Substitution series for a minibinder against a CDI immunity protein domain

The target is a CDI immunity protein domain-containing protein from Eubacteriales, and the sequence used may represent a single domain. Its binding site consists mostly of loop residues, with acidic side chains and accessible backbone next to a histidine and a leucine. All structures and binding effects described here are inferred by computation, and none is experimentally observed.

Target sequence: MRVRIKYSGKYVSEYSPMINYFNRLNDKDFKEAITLFSKDCGFGIDYYSCSFASNWHPLEDGYFESGVQFVDSSGGNERKVIVDYATFYKFLKMACDDYLEDHPEEQNKVEEALKTIRDRYNI

Starting minibinder, 78 residues: GKEEAMRELLEWAIKNYEKHKNFTEADMENLSSRVAKILKKIGASEEEFIKFIEKQEMSESLRDLYFKLRYNLLYKNN

The two are predicted to dock like this:
Amino acid sequence: MRVRIKYSGKYVSEYSPMINYFNRLNDKDFKEAITLFSKDCGFGIDYYSCSFASNWHPLEDGYFESGVQFVDSSGGNERKVIVDYATFYKFLKMACDDYLEDHPEEQNKVEEALKTIRDRYNI
Amino acid sequence: GKEEAMRELLEWAIKNYEKHKNFTEADMENLSSRVAKILKKIGASEEEFIKFIEKQEMSESLRDLYFKLRYNLLYKNN
Repeated sequence: MRVRIKYSGKYVSEYSPMINYFNRLNDKDFKEAITLFSKDCGFGIDYYSCSFASNWHPLEDGYFESGVQFVDSSGGNERKVIVDYATFYKFLKMACDDYLEDHPEEQNKVEEALKTIRDRYNI
Repeated sequence: GKEEAMRELLEWAIKNYEKHKNFTEADMENLSSRVAKILKKIGASEEEFIKFIEKQEMSESLRDLYFKLRYNLLYKNN
């Protein structure tokens, strides 16, 4: 069993939908998620989803103006968090570092995706 | 106005369609459902929106999106 995010900070309960999202993706789905994030697209599978504010039309229910939303429906009730882009990147970087421990040959691709995301949000 | 709102909706739909190289049938069903819900809030029918698209100058990408939207909005669940 693999834990991509090892976070014990003060906001662990608030961030649980984001932490669970990254910790529940297998390597195949994680690779697809990184690719989609670099293209400004969200990715969801099973009970877990990640979407960017730019993915939503202003007239849609659930629209939010800024940030990244994580949804965790695995417990029978929907839990959500919206984090700012800097927080999103911090946790994405942790997950990517963990992924690269087993996939060092993908380092350049992952780093390029991370740079694209940093540049998009001026991080 | 309604026409301006439909133009903005079309631009949003094109943007979403063009972000994916492999836009699956399920992706298209989801996009079409979202478009239909937005149209209700605009006060426009699905047929009005399709006719609006038909008046636009169509690139290959828009033409491809048009046929898929037309099928999903007007014919799939008719």

The binder's first helix and the following loop meet target Asp40, Cys41 and His57, while its second helix lies along the target stretch from Asn55 to Asp61. Each round makes substitutions in the parent sequence, meaning the best binder so far, and is compared with it.

Round 1 combines Arg34Ser and Lys41His in the second helix. Arg34 forms a salt bridge with target Glu60 and hydrogen-bonds to the Asn55 backbone. Lys41 pairs with target Asp61, rests on Leu59 and hydrogen-bonds to its backbone. Computed binding goes down sharply, and no reliable complex is modelled. Losing two long cations beside an acidic loop is a likely cause.

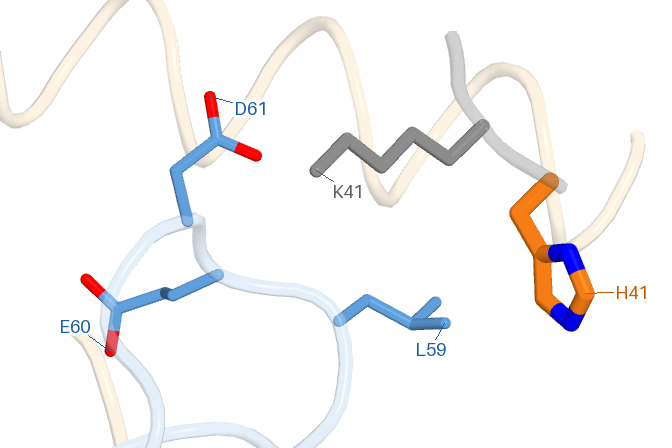
Lys41His near target Leu59, Glu60 and Asp61, with the old side chain gray, the new one orange and target residues blue. Here and below, any dashes link polar atoms that lie close in one sampled model; the text goes by what most predictions agree on, which may be fewer bonds.

Round 2 makes Leu9Tyr and Lys19Asn in the first helix. Leu9 grazes target His57, while Lys19 lies against target Cys41 and engages Asp40 through a salt bridge and a backbone hydrogen bond. The predicted effect is strongly negative, with the binder's placement uncertain. Asparagine lacks lysine's charge and reach, and tyrosine may be too bulky.

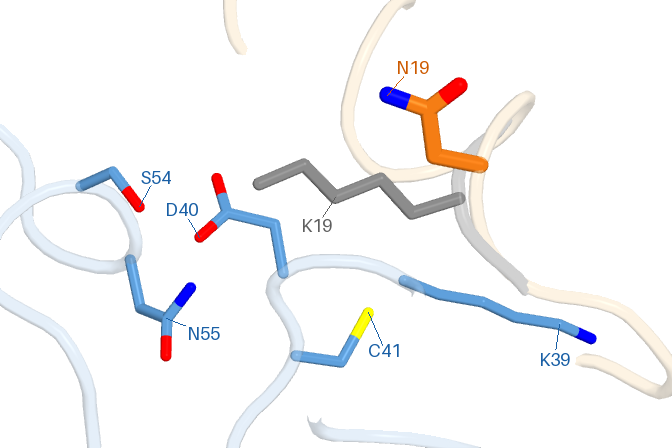
Lys19Asn overlaid on the parent pose, near target Asp40 and Cys41.

Round 3 pairs His20Phe, at a loop position resting on target Cys41, with Arg34Lys, at the contact with target Asn55 and Glu60. The variant is expected to be a far weaker binder and has no dependable pose. Lysine keeps the charge but may not reproduce arginine's hydrogen bonds, although the phenylalanine could also be responsible.

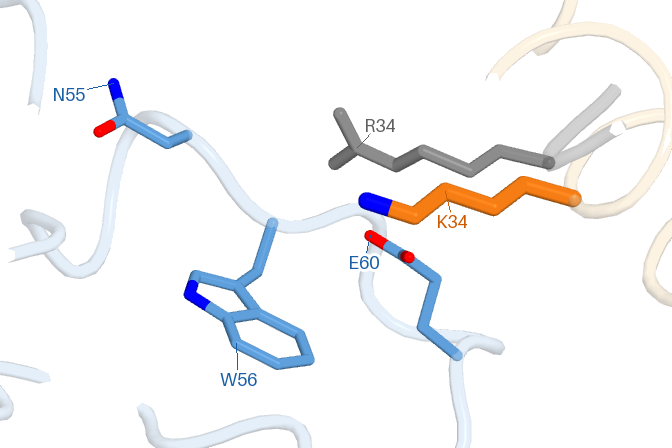
Arg34Lys beside target Asn55, Trp56 and Glu60.

In round 4, His20Phe at the Cys41 contact accompanies Ile38His. Ile38, in the second helix, sits against target His57, Leu59 and Glu60. Computed binding falls steeply, and the complex is poorly defined. A polar ring may fit badly where the branched hydrocarbon sat.

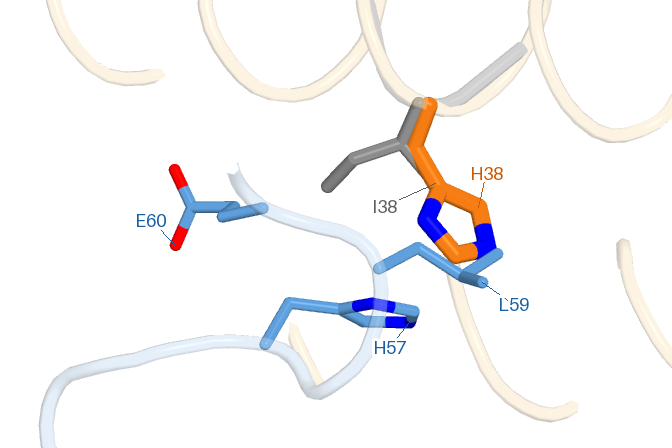
Ile38His overlaid on the parent pose, near target His57, Leu59 and Glu60.

Round 5 changes the same two packing residues through His20Leu and Ile38Ser. The predicted effect is again large and negative, and new contacts cannot be assigned. Serine probably leaves the surface around target Leu59 uncovered, though its share of the loss is unknown.

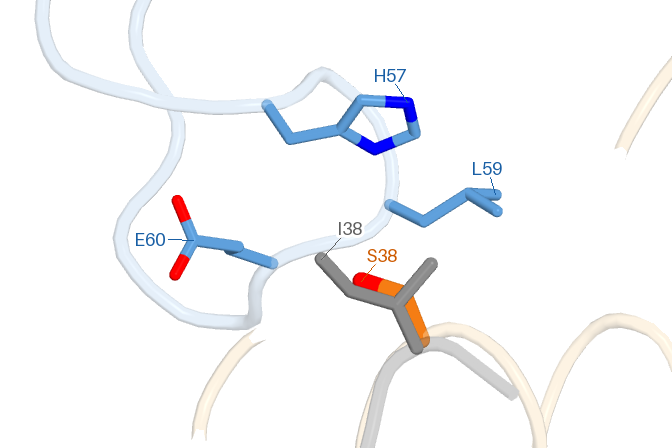
Ile38Ser facing target His57, Leu59 and Glu60.

Round 6 introduces Asn16Gly and Arg34Met. Asn16, in the first helix, only brushes target Asn55, whose backbone hydrogen-bonds to binder Arg34. Computed binding drops greatly, with no trustworthy arrangement of the chains. Methionine is long but neutral, so it presumably sacrifices both that bond and the salt bridge to target Glu60.

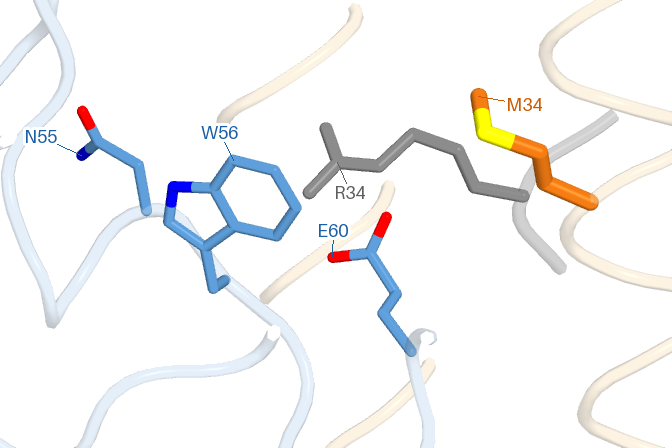
Arg34Met beside target Asn55, Trp56 and Glu60.

Round 7 places acids at those two positions, as Asn16Asp and Arg34Glu. A much weaker binder is expected, and its position is unresolved. Glutamate would put a negative charge opposite target Glu60, plausibly turning attraction into repulsion.

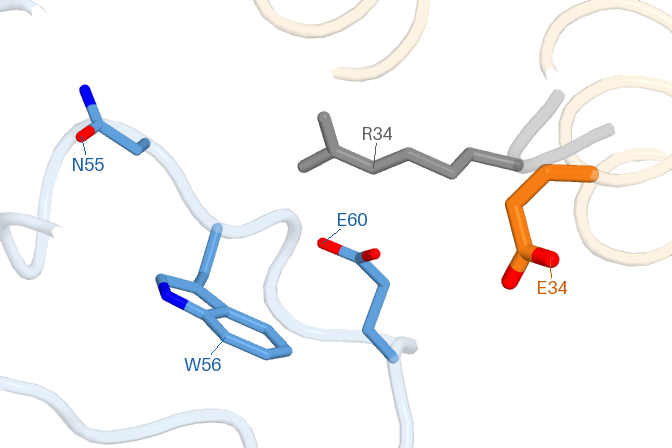
Arg34Glu with target Asn55, Trp56 and Glu60.

Round 8 joins Leu9Thr, at the light contact with target His57, to Arg34Ser, at the salt bridge with target Glu60. The predicted effect is heavily negative, and no clear binding mode emerges. The substitution shared with round 1 suggests that serine cannot stand in for arginine, although neither round isolates it.

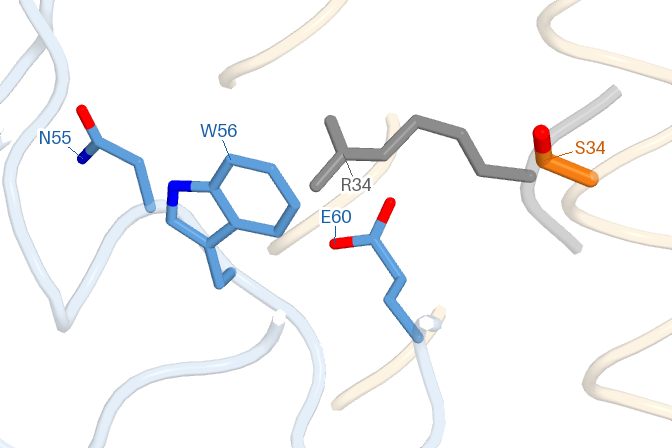
Arg34Ser near target Asn55, Trp56 and Glu60.

In round 9, Lys19Tyr and Arg34Thr replace the partners of target Asp40 and Glu60. Computed binding goes far down, leaving no credible pose. Both replacements are neutral, so two separate parts of the site probably lose their charge pairing at once.

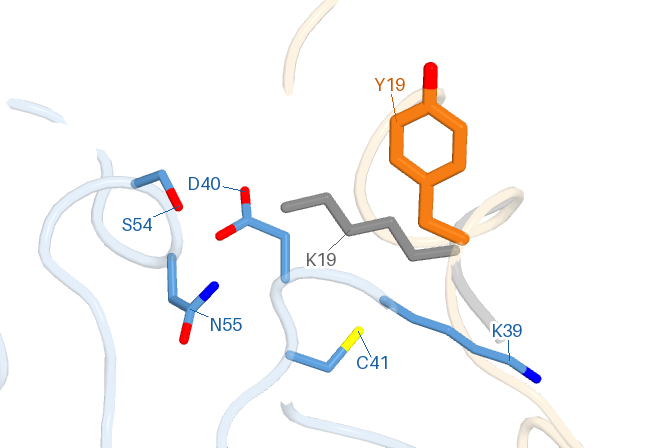
Lys19Tyr overlaid on the parent pose, near target Asp40 and Cys41.

Round 10 tests Trp12Ser and Ile38Thr. Trp12 meets target His57 from the first helix, and Ile38 meets it from the second. This variant is expected to bind far more weakly and cannot be placed with confidence. Smaller, more polar side chains likely remove much of the packing around that histidine.

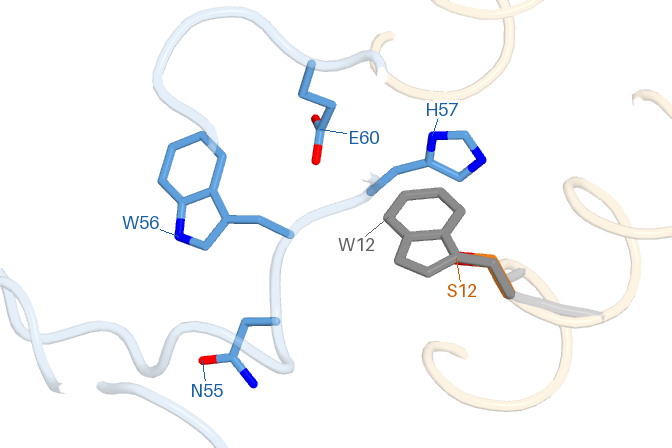
Trp12Ser overlaid on the parent pose, near target Trp56, His57 and Glu60.

Round 11 alters both first-helix neighbours of target His57 with Leu9Asn and Trp12Leu. The predicted effect is severely negative, and the interface is undetermined. Leucine may be unable to replace the broad indole ring, and asparagine may disturb the helix or its packing.

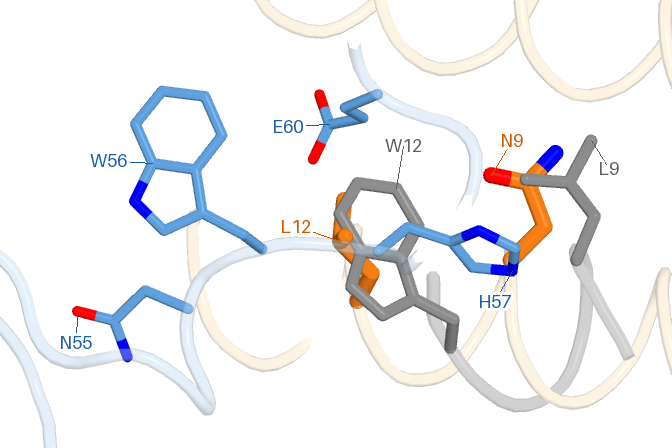
Trp12Leu and Leu9Asn with target Asn55, Trp56, His57 and Glu60.

Round 12 combines Trp12Ser, at the contact with target His57, and Lys19Tyr, at the contact with target Asp40 and Cys41. Computed binding declines sharply, again without a reliable complex. The first helix presumably loses both its main packing surface and its salt bridge.

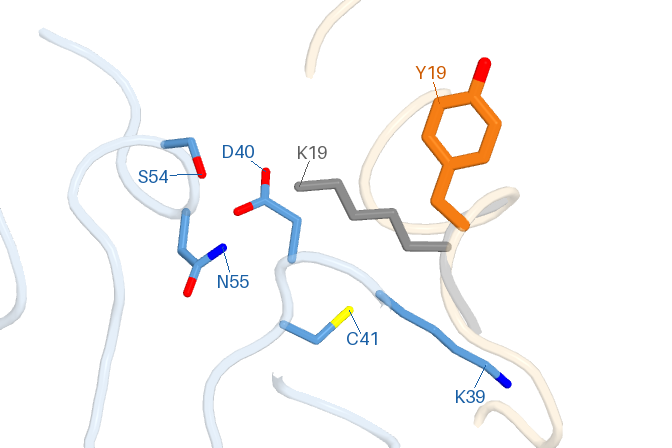
Lys19Tyr superimposed on the parent pose, beside target Lys39, Asp40 and Cys41.

Round 13 makes Leu9Ile and Met28Glu. Leu9 skims target His57, and Met28, in the second helix, has no consistent target contact. Predicted binding is essentially unchanged, so the starting design remains the parent sequence. Ile9 still only skims His57, and Glu28 finds no lasting partner. Binder Trp12 and Arg34 gain packing against target Glu60, without evident benefit. Both substituted positions appear peripheral here.

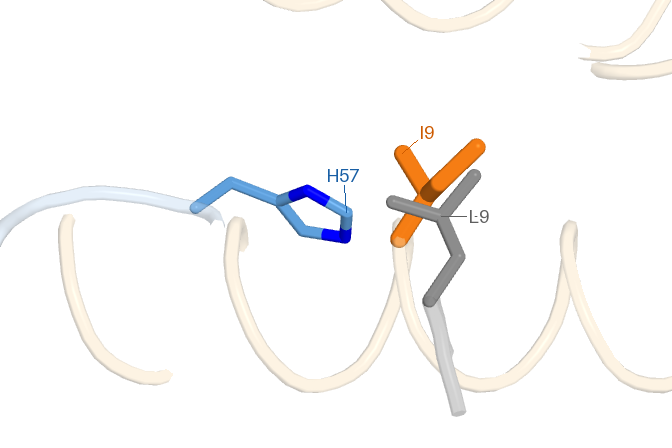
Leu9Ile next to target His57.

Round 14 pairs Asn16Gly, at the faint contact with target Asn55, with His20Lys, at the loop contact with target Cys41. Computed binding goes up, and both substitutions enter the parent sequence. Gly16 makes no persistent contact, whereas Lys20 lies against target Leu36 as well as Cys41. Lysine's long, flexible chain may extend the packing, but glycine could also contribute. Its presence here suggests that Arg34Met caused most of the loss in round 6.

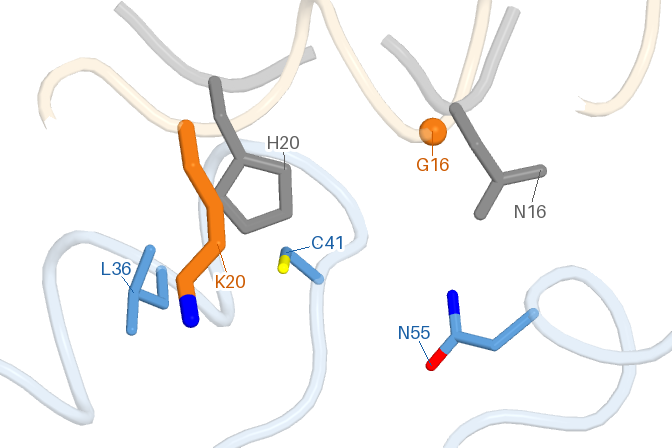
His20Lys and Asn16Gly with target Leu36, Cys41 and Asn55.

Round 15 introduces Trp12Tyr and Arg34Lys. In the current parent sequence, Trp12 lies against target Trp56, His57 and Glu60, and Arg34 still bonds to Asn55 and Glu60. The predicted effect is strongly negative, and neither substitution is kept. The binder shifts, with Tyr12 retaining the same packing partners and adding a hydrogen bond to Glu60, which Lys34 scarcely reaches. Binder Lys19 loses target Asp40, while binder Lys15 takes over the salt bridge and backbone bond and touches Cys41. Together with round 3, this suggests that position 34 needs arginine's guanidinium group beyond its charge, though tyrosine may share in the shift.

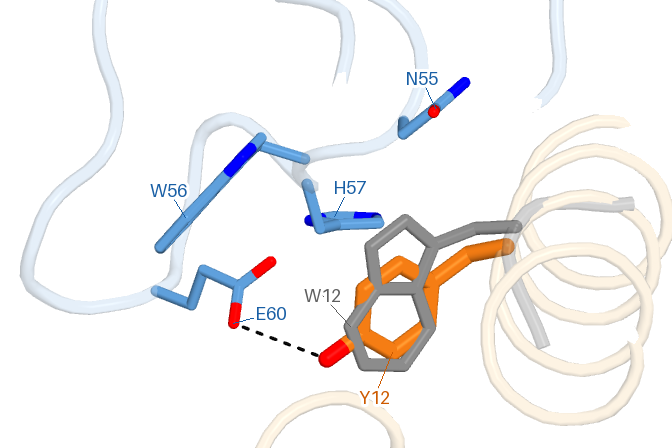
Trp12Tyr near target Trp56, His57 and Glu60, with the parent binder overlaid on the new pose.

Round 16 combines Leu9Ile and Lys21Pro. Leu9 has only marginal contact with target His57, and Lys21, in the binder's loop, has no stable target partner. The variant is expected to be a stronger binder and becomes the parent sequence. Pro21 rests on target Leu36 and Lys39, Ile9 now packs against His57, and binder Trp12 gains a hydrogen bond to the target Asn55 backbone. Proline may stiffen the loop while offering a nonpolar ring to the target helix. Round 13 hints that Leu9Ile does little alone, but its partner and background differed, so neither substitution can take sole credit.

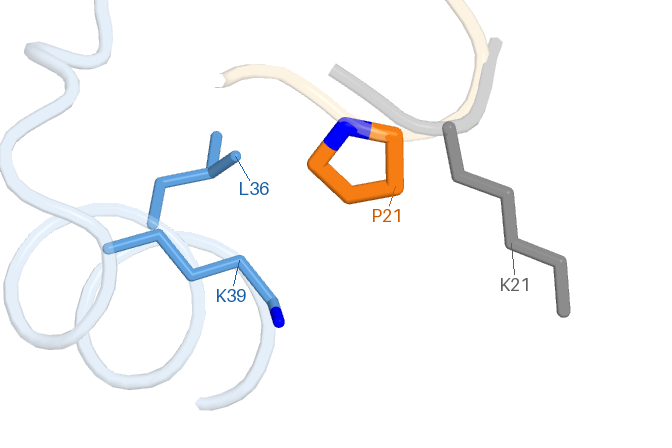
Lys21Pro beside target Leu36 and Lys39.

The best design in the series carries Leu9Ile, Asn16Gly, His20Lys and Lys21Pro. It is predicted to bind far better than the starting design, and its interface is modelled with confidence.

Final sequence: GKEEAMREILEWAIKGYEKKPNFTEADMENLSSRVAKILKKIGASEEEFIKFIEKQEMSESLRDLYFKLRYNLLYKNN

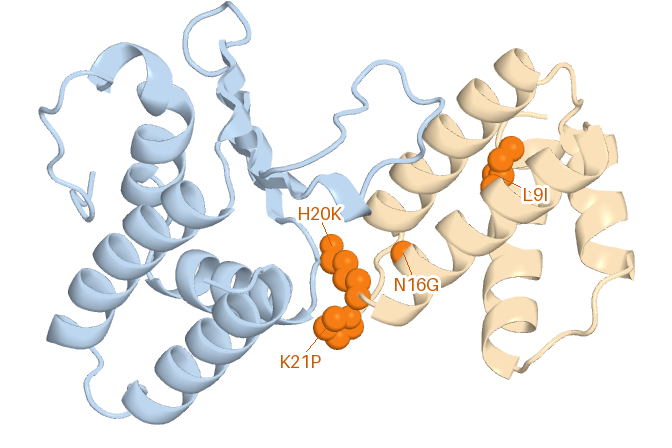
The whole final complex, with the target pale blue, the binder pale orange and side chains that differ from the start as orange spheres.

For this target, the predictions favor long cationic side chains that pair with an acid while also hydrogen-bonding to the backbone: binder Lys19 with target Asp40, Arg34 with Glu60 and the Asn55 backbone, and Lys41 with Asp61 and the Leu59 backbone. They also favor nonpolar packing around target His57, supplied by the large ring of Trp12 and the branched chains of Ile9 and Ile38. In the binder's loop, Lys20 and Pro21, alongside the nearby Gly16, extend the modelled interface to target Leu36 and Lys39. Because all substitutions come in pairs, individual roles remain inferences. Within that limit, the predictions argue against replacing Arg34, even with lysine, removing the charge at position 19 or 41, shrinking Trp12, or making position 38 polar.